Scientist: The target is the transcriptional antiterminator Rof from an unclassified Alkalinema: MHDRPYHPIDCDIYDRLVELILRRRSCEVIYRNEAGESVVIQAKLVDIYSQNKIEFLRLDSSMVIRLDDLITVDRIVIHGCEL

The starting antibody Fv, numbered sequentially along each chain, is: VH: DVQLQESGPSLVKPSQTLSLTCSVTGDPISLLRSSWIRKFPGNRLEYMGYVRMFRKEFYNPSLKSRISITRDTSKNQYYLDLNSVTTEDTATYYCANNANTYWGQGTLVTVSA VL: DIVLTQSPATLSVTPGNSVSLSCRASQSVGNRLHWYQQKSHESPRLLIKAGSQSVSGIPSRFSGSGSGTDFTLSINSVETEDFGMYFCQQSRNNQYTFGGGTKLEIK

Co-folded model of the target and the binder:
């Protein structure tokens, strides 16, 4: 288990992920894996949950991805909150 | 099909608490941002605040000591409580969800003695 | 706090002509500025998000531009159904505020 800092994603982007979950469409997901590599997959977004103040995206394959490891979802660029 | 519907009193006396309900159908509210917005006479909009799961809520600083937004996910409803109202709180109150994509029809609340 | 100033307060236009509505922020909001339309006796409707991103179901004659502090909503070839109020709203740092609005009315 990596205990690296979690950086919350932008709240407007978060809301867009929620819309994709509710509409249940398969979409392209690009994320950074534990080796630091970009990975491209097709998946349906199922849920967002929080565990130890870290937010996770659950996919239909039961795979989970930290929200701050997402690069793009459905061509939406994922970025963090601004101060 | 997503629908939001405001309900509550249309007339409230000064110093009382204004309490409104937003009933949501079509989407569960658990992940959604649950918002209240009001429109004053003269067409000025004010974002009153929102609540959501896992993230910090927002209350407009002009209302911070008087406003409360709460939710009942089992009823798929959320609520506005605005304490100590004055005639300046007369407005049309809207509920809206998520990125303000879906809105209720609005309910006019008059604060009058 | 971030203040949004919309200009003009009222804009009179003949249907068929194009218009631009301005929203200026007191400090940068990045791209976190959104545009709404509200017609008489209706709820607000989201037109443009994140400065320039289209919204499903909104006619293509509506477009947004700008970033930082200066934002523009453009309406190409105004139709009679477009008259009403237009509001900008910023969402930087989850602190949401509206501009004062622009009334678009028939000339």
């Amino acid at each position: 288990m990596h205990d690296r800092p979690y950086h919350p994603i932008d709240c407007d982007i978060y809301d867009r992920l929620v819309e994709l979950i509710l509409r249940r469409r398969s979409c392209e997901v690009i994320y950074r894996n534990e080796a630091g590599e970009s990975v491209v997959i097709q998946a349906k977004l199922v849920d967002i949950y929080s565990q130890n103040k870290i937010e996770f995206l659950r996919l239909d394959s039961s795979m989970v991805i930290r929200l701050d490891d997402l690069i793009t979802v459905d061509r939406i660029v994922i970025h963090g909150c601004e101060l | 099909d997503v629908q939001l519907q405001e309900s509550g009193p249309s007339l409230v006396k000064p110093s009382q608490t204004l309490s409104l309900t937003c009933s949501v159908t079509g989407d569960p509210i658990s992940l959604l941002r649950s918002s209240w917005i009001r429109k004053f006479p003269g067409n000025r909009l004010e974002y009153m605040g929102y609540v959501r799961m896992f993230r910090k809520e927002f209350y407009n600083p002009s209302l911070k000591s008087r406003i409360s937004i709460t939710r009942d996910t089992s009823k798929n409803q959320y609520y506005l409580d605005l304490n100590s109202v004055t005639t300046e709180d007369t407005a049309t109150y809207y509920c809206a969800n998520n990125a303000n994509t879906y809105w209720g029809q609005g309910t006019l609340v008059t604060v009058s003695a | 706090d971030i203040v949004l100033t919309q200009s003009p307060a009222t804009l009179s236009v003949t249907p068929g002509n194009s218009v631009s509505l301005s929203c200026r922020a007191s400090q940068s909001v990045g791209n976190r500025l959104h545009w709404y339309q509200q017609k008489s006796h209706e709820s607000p409707r989201l037109l443009i998000k994140a400065g320039s991103q289209s919204v499903s179901g909104i006619p293509s004659r509506f477009s947004g531009s700008g970033s930082g502090t200066d934002f523009t909503l453009s309406i190409n070839s105004v139709e009679t159904e477009d008259f009403g109020m237009y509001f900008c709203q910023q969402s930087r740092n989850n602190q949401y505020t509206f501009g004062g609005g622009t009334k678009l009315e028939i000339k």

Colleague: Every structure and outcome here comes from computation rather than measurement.

Scientist: The first mutant has heavy D to V at position 27 and R to G at 55, with light R to L at 92 and N to K at 93. Heavy D27 contacts target L22 and R23; heavy R55, target I9, Y14 and E55. Both light residues hydrogen-bond to target L83's backbone. Is predicted binding preserved, improved or reduced?

Colleague: Reduced. The pose shifts and the salt bridges to target R23 and from heavy R55 go. Light 92 and 93 also lose their hydrogen bonds, so blame is hard to assign.

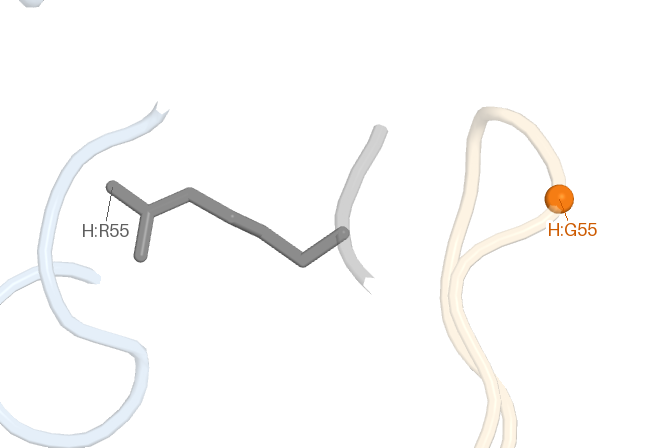
Heavy R to G at 55, with the old binder overlaid on the new pose (close-ups show old side chains gray, new ones orange and any nearby target residues blue). Only one of the repeated predictions is pictured each time, with dashes for its possible hydrogen bonds; some don't hold up in repeat predictions, and the text doesn't count them.

Scientist: How does heavy R to Y at 55 stack up, with light N to K at 94, which rests against target C11?

Colleague: Behind the template, as predicted. Neither replacement keeps steady contact. Tyrosine cannot supply arginine's charge for target E55, which may matter.

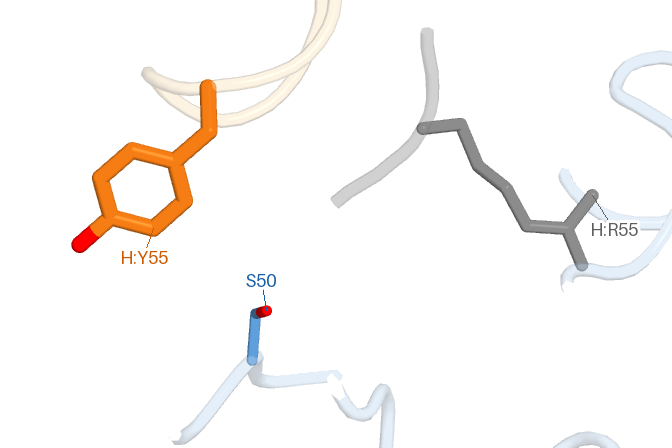
Heavy R to Y at 55 near target S50, with the old binder overlaid on the new pose.

Scientist: Take heavy D to H at 27 and Y to G at 102, which grazes target R23. Improvement or liability?

Colleague: A predicted liability. Heavy H27 keeps target L22 but loses the salt bridge, and heavy P28 leaves that leucine. The contacts don't settle why binding is expected to suffer.

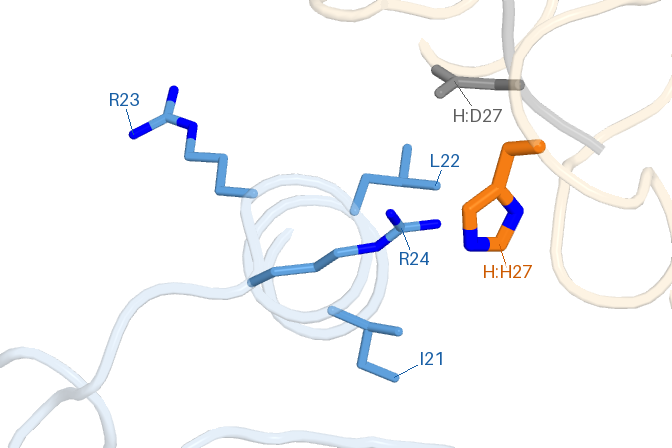
Heavy D to H at 27, beside target L22 and R23.

Scientist: Next come heavy L to I at 32 and R to H at 52, with light R to K at 32 and S to N at 91. The old heavy residues touch target L22 and Y14/D15 respectively; the light ones, target D10/E82 and D12. What happens to predicted binding?

Colleague: It improves, and this becomes the template. Light K32 pairs with target D10 and D12, while light N91 keeps the hydrogen bond to the latter. Heavy H52 stays against target Y14, and heavy F54 extends its packing. Perhaps the smaller histidine makes room, but no change is isolated.

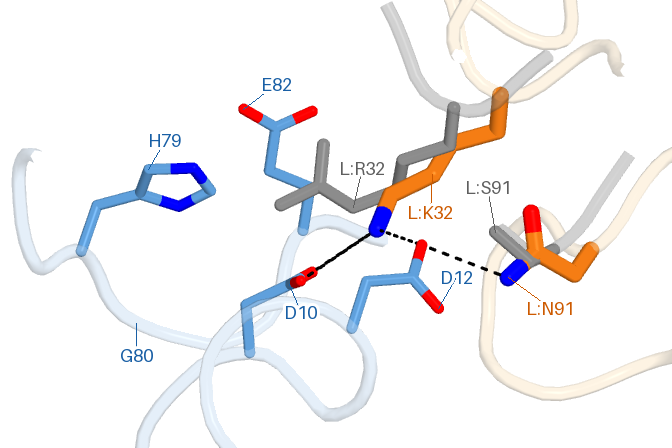
Light R to K at 32 and S to N at 91, near target D10, D12 and E82.

Scientist: How does heavy D to A at 27 compare, with F to Y at 54? That phenylalanine now touches target Y14, I48, Y49, S50 and E55.

Colleague: Roughly level in the prediction, so the template stays. Heavy Y54 retains only target Y49 and S50, and heavy A27 only target L22. The salt bridge to target R23 seems dispensable.

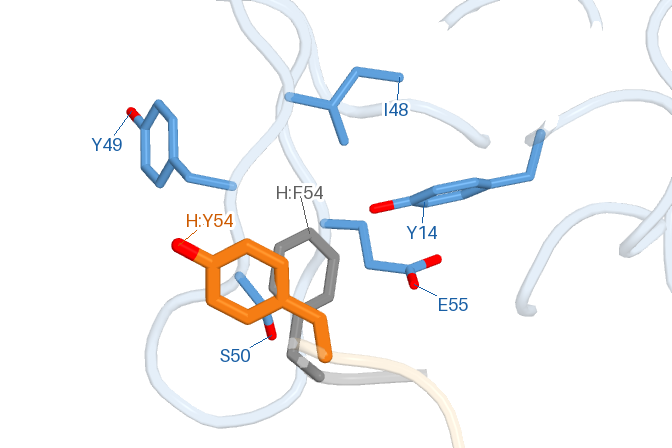
Heavy F to Y at 54, among target Y14, I48, Y49, S50 and E55.

Scientist: Do light K to Y at 32 and N to D at 93 help or hurt? They replace partners of target D10/D12 and L83.

Colleague: They're a large predicted liability, leaving no reliable binding arrangement. Removing positive charge and adding negative probably suits this acidic patch poorly.

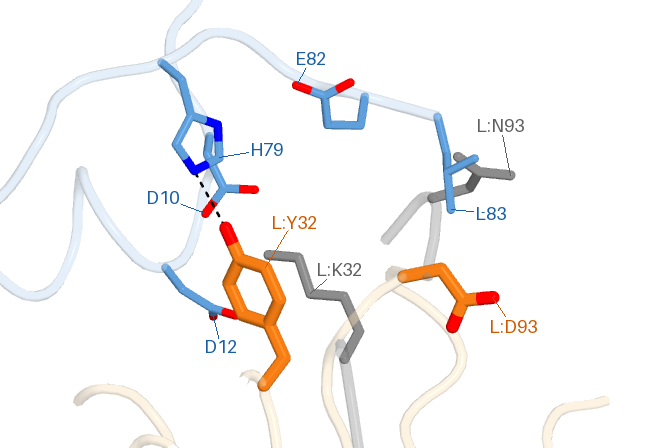
Light K to Y at 32 and N to D at 93, near target D10, D12, E82 and L83.

Scientist: Consider heavy R to F at 33 and H to N at 52, with light R to V at 92 and N to L at 93. Heavy R33 pairs with target D15, heavy H52 touches target Y14, and both light residues meet target L83. Is predicted binding preserved?

Colleague: It's greatly reduced, and the pose is uncertain. Leaving target D15 without its positive partner is one plausible cause.

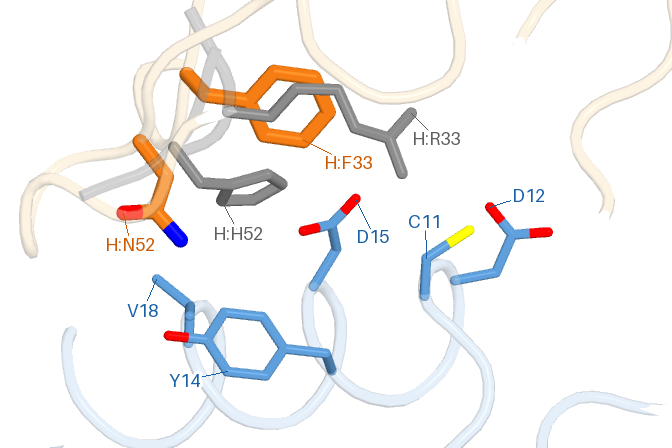
Heavy R to F at 33 and H to N at 52, near target Y14 and D15.

Scientist: Where do heavy L to R at 31, F to M at 54 and R to N at 55 stand, with light R to T at 92? Heavy L31 brushes target V18, I21, D47 and I48; the others contact target Y14, E55 or L83.

Colleague: Far behind, computationally, with no trustworthy pose. Losing both the ring and the charge beside target Y14 and E55 may be too much.

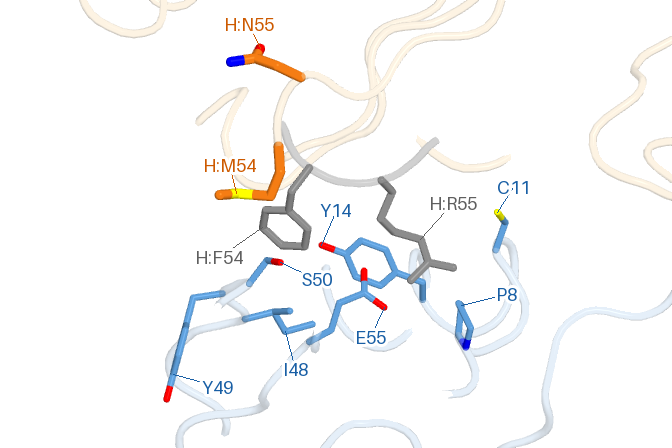
Heavy F to M at 54 and R to N at 55, overlaid on the template's pose near target Y14 and E55.

Scientist: Is heavy L to V at 31 an improvement, alongside light R to D at 92, which lies against target L83?

Colleague: It's a severe predicted liability. The pose shifts, heavy V31 loses contact, and light D92 grazes target E82. Those like charges may repel.

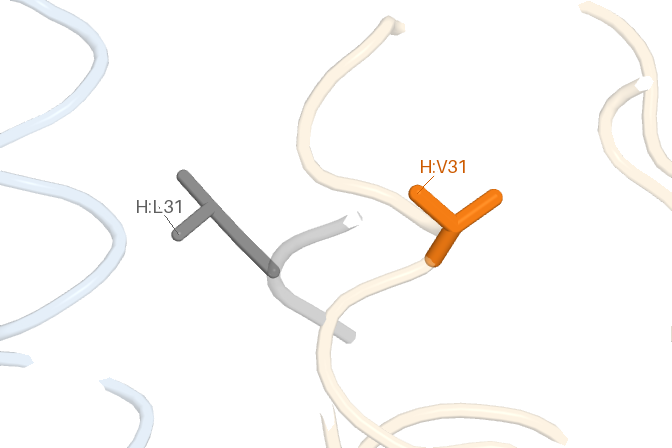
Heavy L to V at 31, with the old binder overlaid on the new pose.

Scientist: What about heavy R to Y at 55 with light K to D at 32, replacing the partners of target E55 and D10/D12?

Colleague: Predicted binding is sharply reduced, and no convincing pose emerges. Aspartate facing target aspartates probably compounds the loss of arginine.

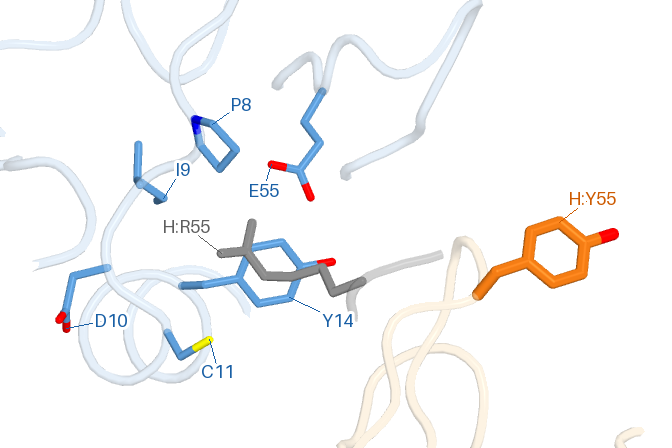
Heavy R to Y at 55, overlaid on the template's pose near target I9, Y14 and E55.

Scientist: How does heavy I to F at 32 fare, with light N to V at 93? The isoleucine skims target L22; the asparagine holds target L83.

Colleague: Behind the template in the prediction. Heavy F32 packs against target V18 and L22, but light V93 loses contact. Its missing hydrogen bond may outweigh the added packing.

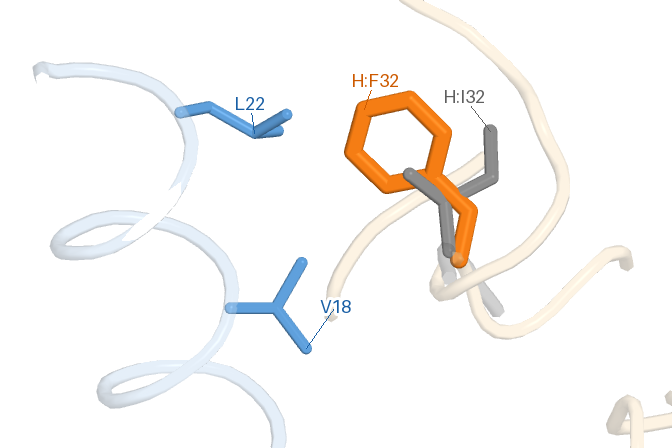
Heavy I to F at 32, beside target V18 and L22.

Scientist: Now heavy P to V at 28, F to N at 54 and A to R at 99, with light N to Y at 94. The originals touch target L22, the Y14 patch, D15 and C11 respectively, the last two faintly. Gain or liability?

Colleague: A major predicted liability, without a dependable pose. Losing the aromatic ring is a suspect, though the other changes could contribute.

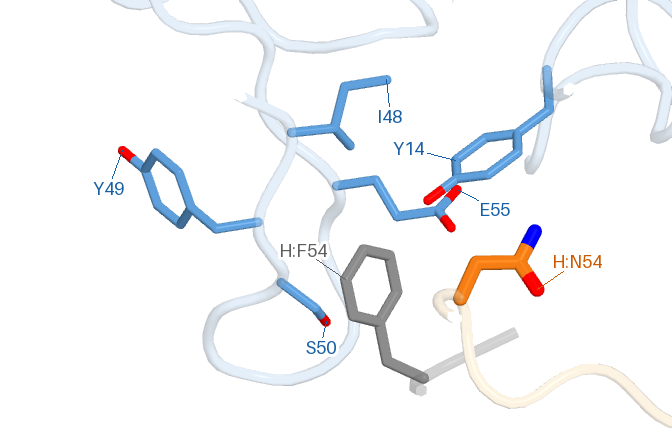
Heavy F to N at 54, overlaid on the template's pose near target Y14, I48 and Y49.

Scientist: Does binding hold with heavy H to N at 52, F to Y at 54 and F to Y at 58, plus light N to S at 93? The first two touch target Y14, heavy F58 nothing steadily, and light N93 target L83.

Colleague: It's predicted to fall steeply. Heavy N52 and Y54 both leave target Y14, and light S93 switches to target E82's backbone. Tyrosine at 54 is tolerated earlier, so suspicion falls mainly on heavy 52 and light 93.

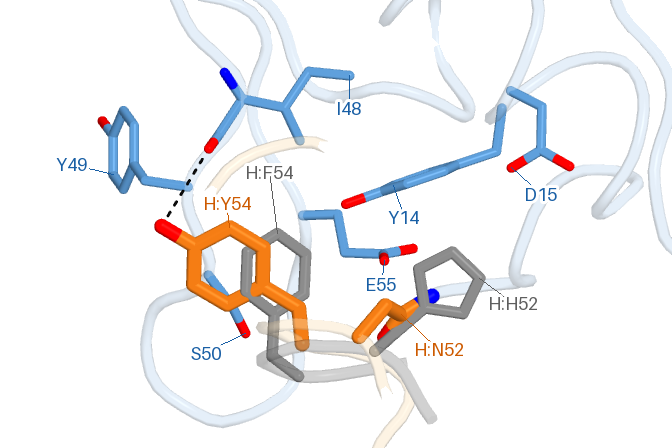
Heavy F to Y at 54 and H to N at 52, near target Y14, I48 and Y49.

Scientist: How do heavy D to G at 27 and I to Y at 32 stack up? Both originals meet target L22, and the aspartate also target R23.

Colleague: About level, as predicted; the template stays. Heavy G27 loses contact, while heavy Y32 covers target V18 and L22, possibly compensating.

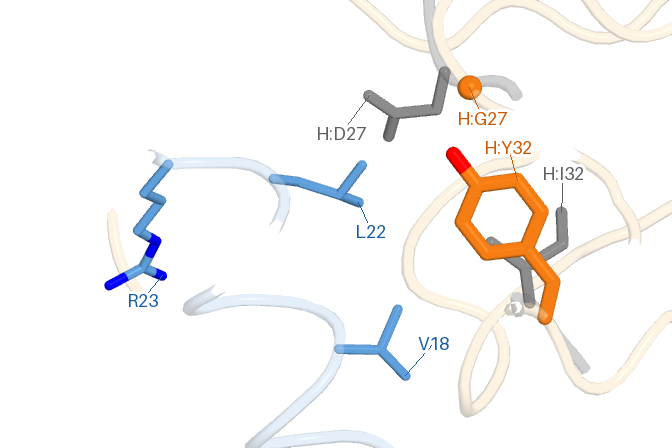
Heavy I to Y at 32 and D to G at 27, near target V18, L22 and R23.

Scientist: Do heavy L to I at 31 and F to S at 54 help? The leucine brushes target V18 and I21; the ring spans the target's Y14 patch.

Colleague: They're a large predicted liability. Heavy I31 still makes only glancing contacts. Heavy S54 hydrogen-bonds to target Y14 and touches E55 but abandons target I48 through S50, suggesting that a hydrogen bond cannot replace broad packing.

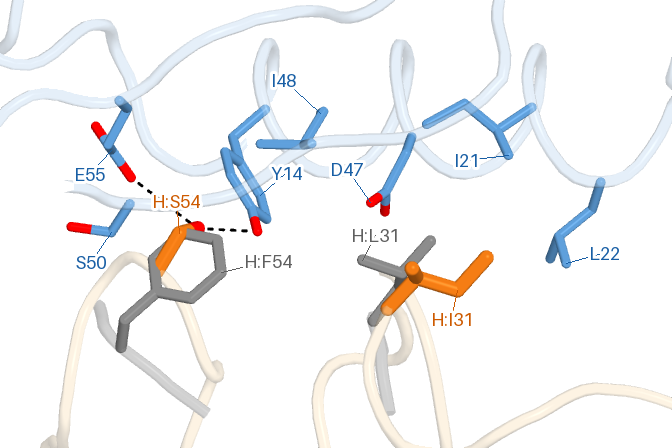
Heavy F to S at 54 and L to I at 31, near target Y14, I21, I48 and E55.

Scientist: And heavy F to W at 54, on that same patch, with light H to R at 34, which just reaches target D12?

Colleague: Predicted binding improves, and both changes enter the template. Heavy W54 keeps the packing and adds a hydrogen bond to target E55, while light R34 forms a salt bridge with target D12. Either could explain the gain.

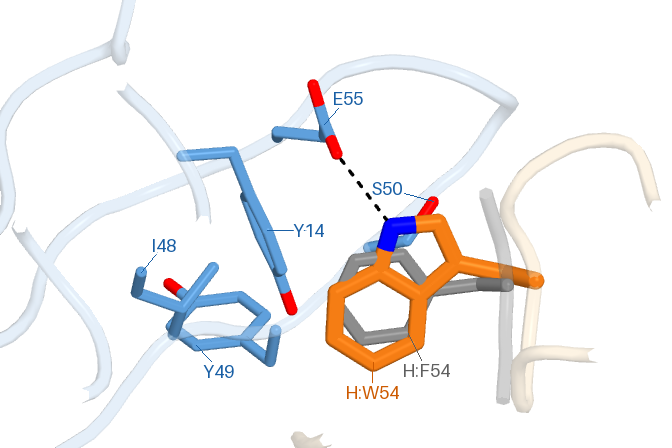
Heavy F to W at 54, among target Y14, I48, Y49, S50 and E55.

Scientist: Which design is best overall?

Colleague: That one, with a confidently modelled interface and far better predicted binding than the start. It carries heavy I32, H52 and W54, and light K32, R34 and N91: VH: DVQLQESGPSLVKPSQTLSLTCSVTGDPISLIRSSWIRKFPGNRLEYMGYVHMWRKEFYNPSLKSRISITRDTSKNQYYLDLNSVTTEDTATYYCANNANTYWGQGTLVTVSA VL: DIVLTQSPATLSVTPGNSVSLSCRASQSVGNKLRWYQQKSHESPRLLIKAGSQSVSGIPSRFSGSGSGTDFTLSINSVETEDFGMYFCQQNRNNQYTFGGGTKLEIK

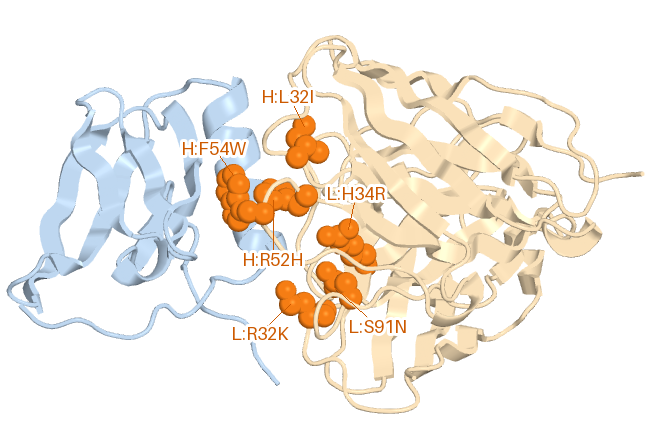
The final complex, with the target pale blue, the binder pale orange and changed side chains as orange spheres.

Scientist: So what does this target want?

Colleague: The predictions favor positive side chains facing its acids: light K32 and R34 at target D10 and D12, heavy R33 at target D15, and heavy R55 at target E55. Light N91 adds a hydrogen bond to target D12. They also favor a large aromatic at heavy 54, histidine at heavy 52 against target Y14, and hydrophobic contact from heavy 31 and 32 with target V18 and L22. Heavy 27 seems more forgiving.

They disfavor acids at light 32, 92 or 93, small polar residues at heavy 54, and losing heavy R55. Every mutant replacing light N93 also falls behind, although it makes no steady contact in the final model. Since changes always come in groups, these preferences remain inferences.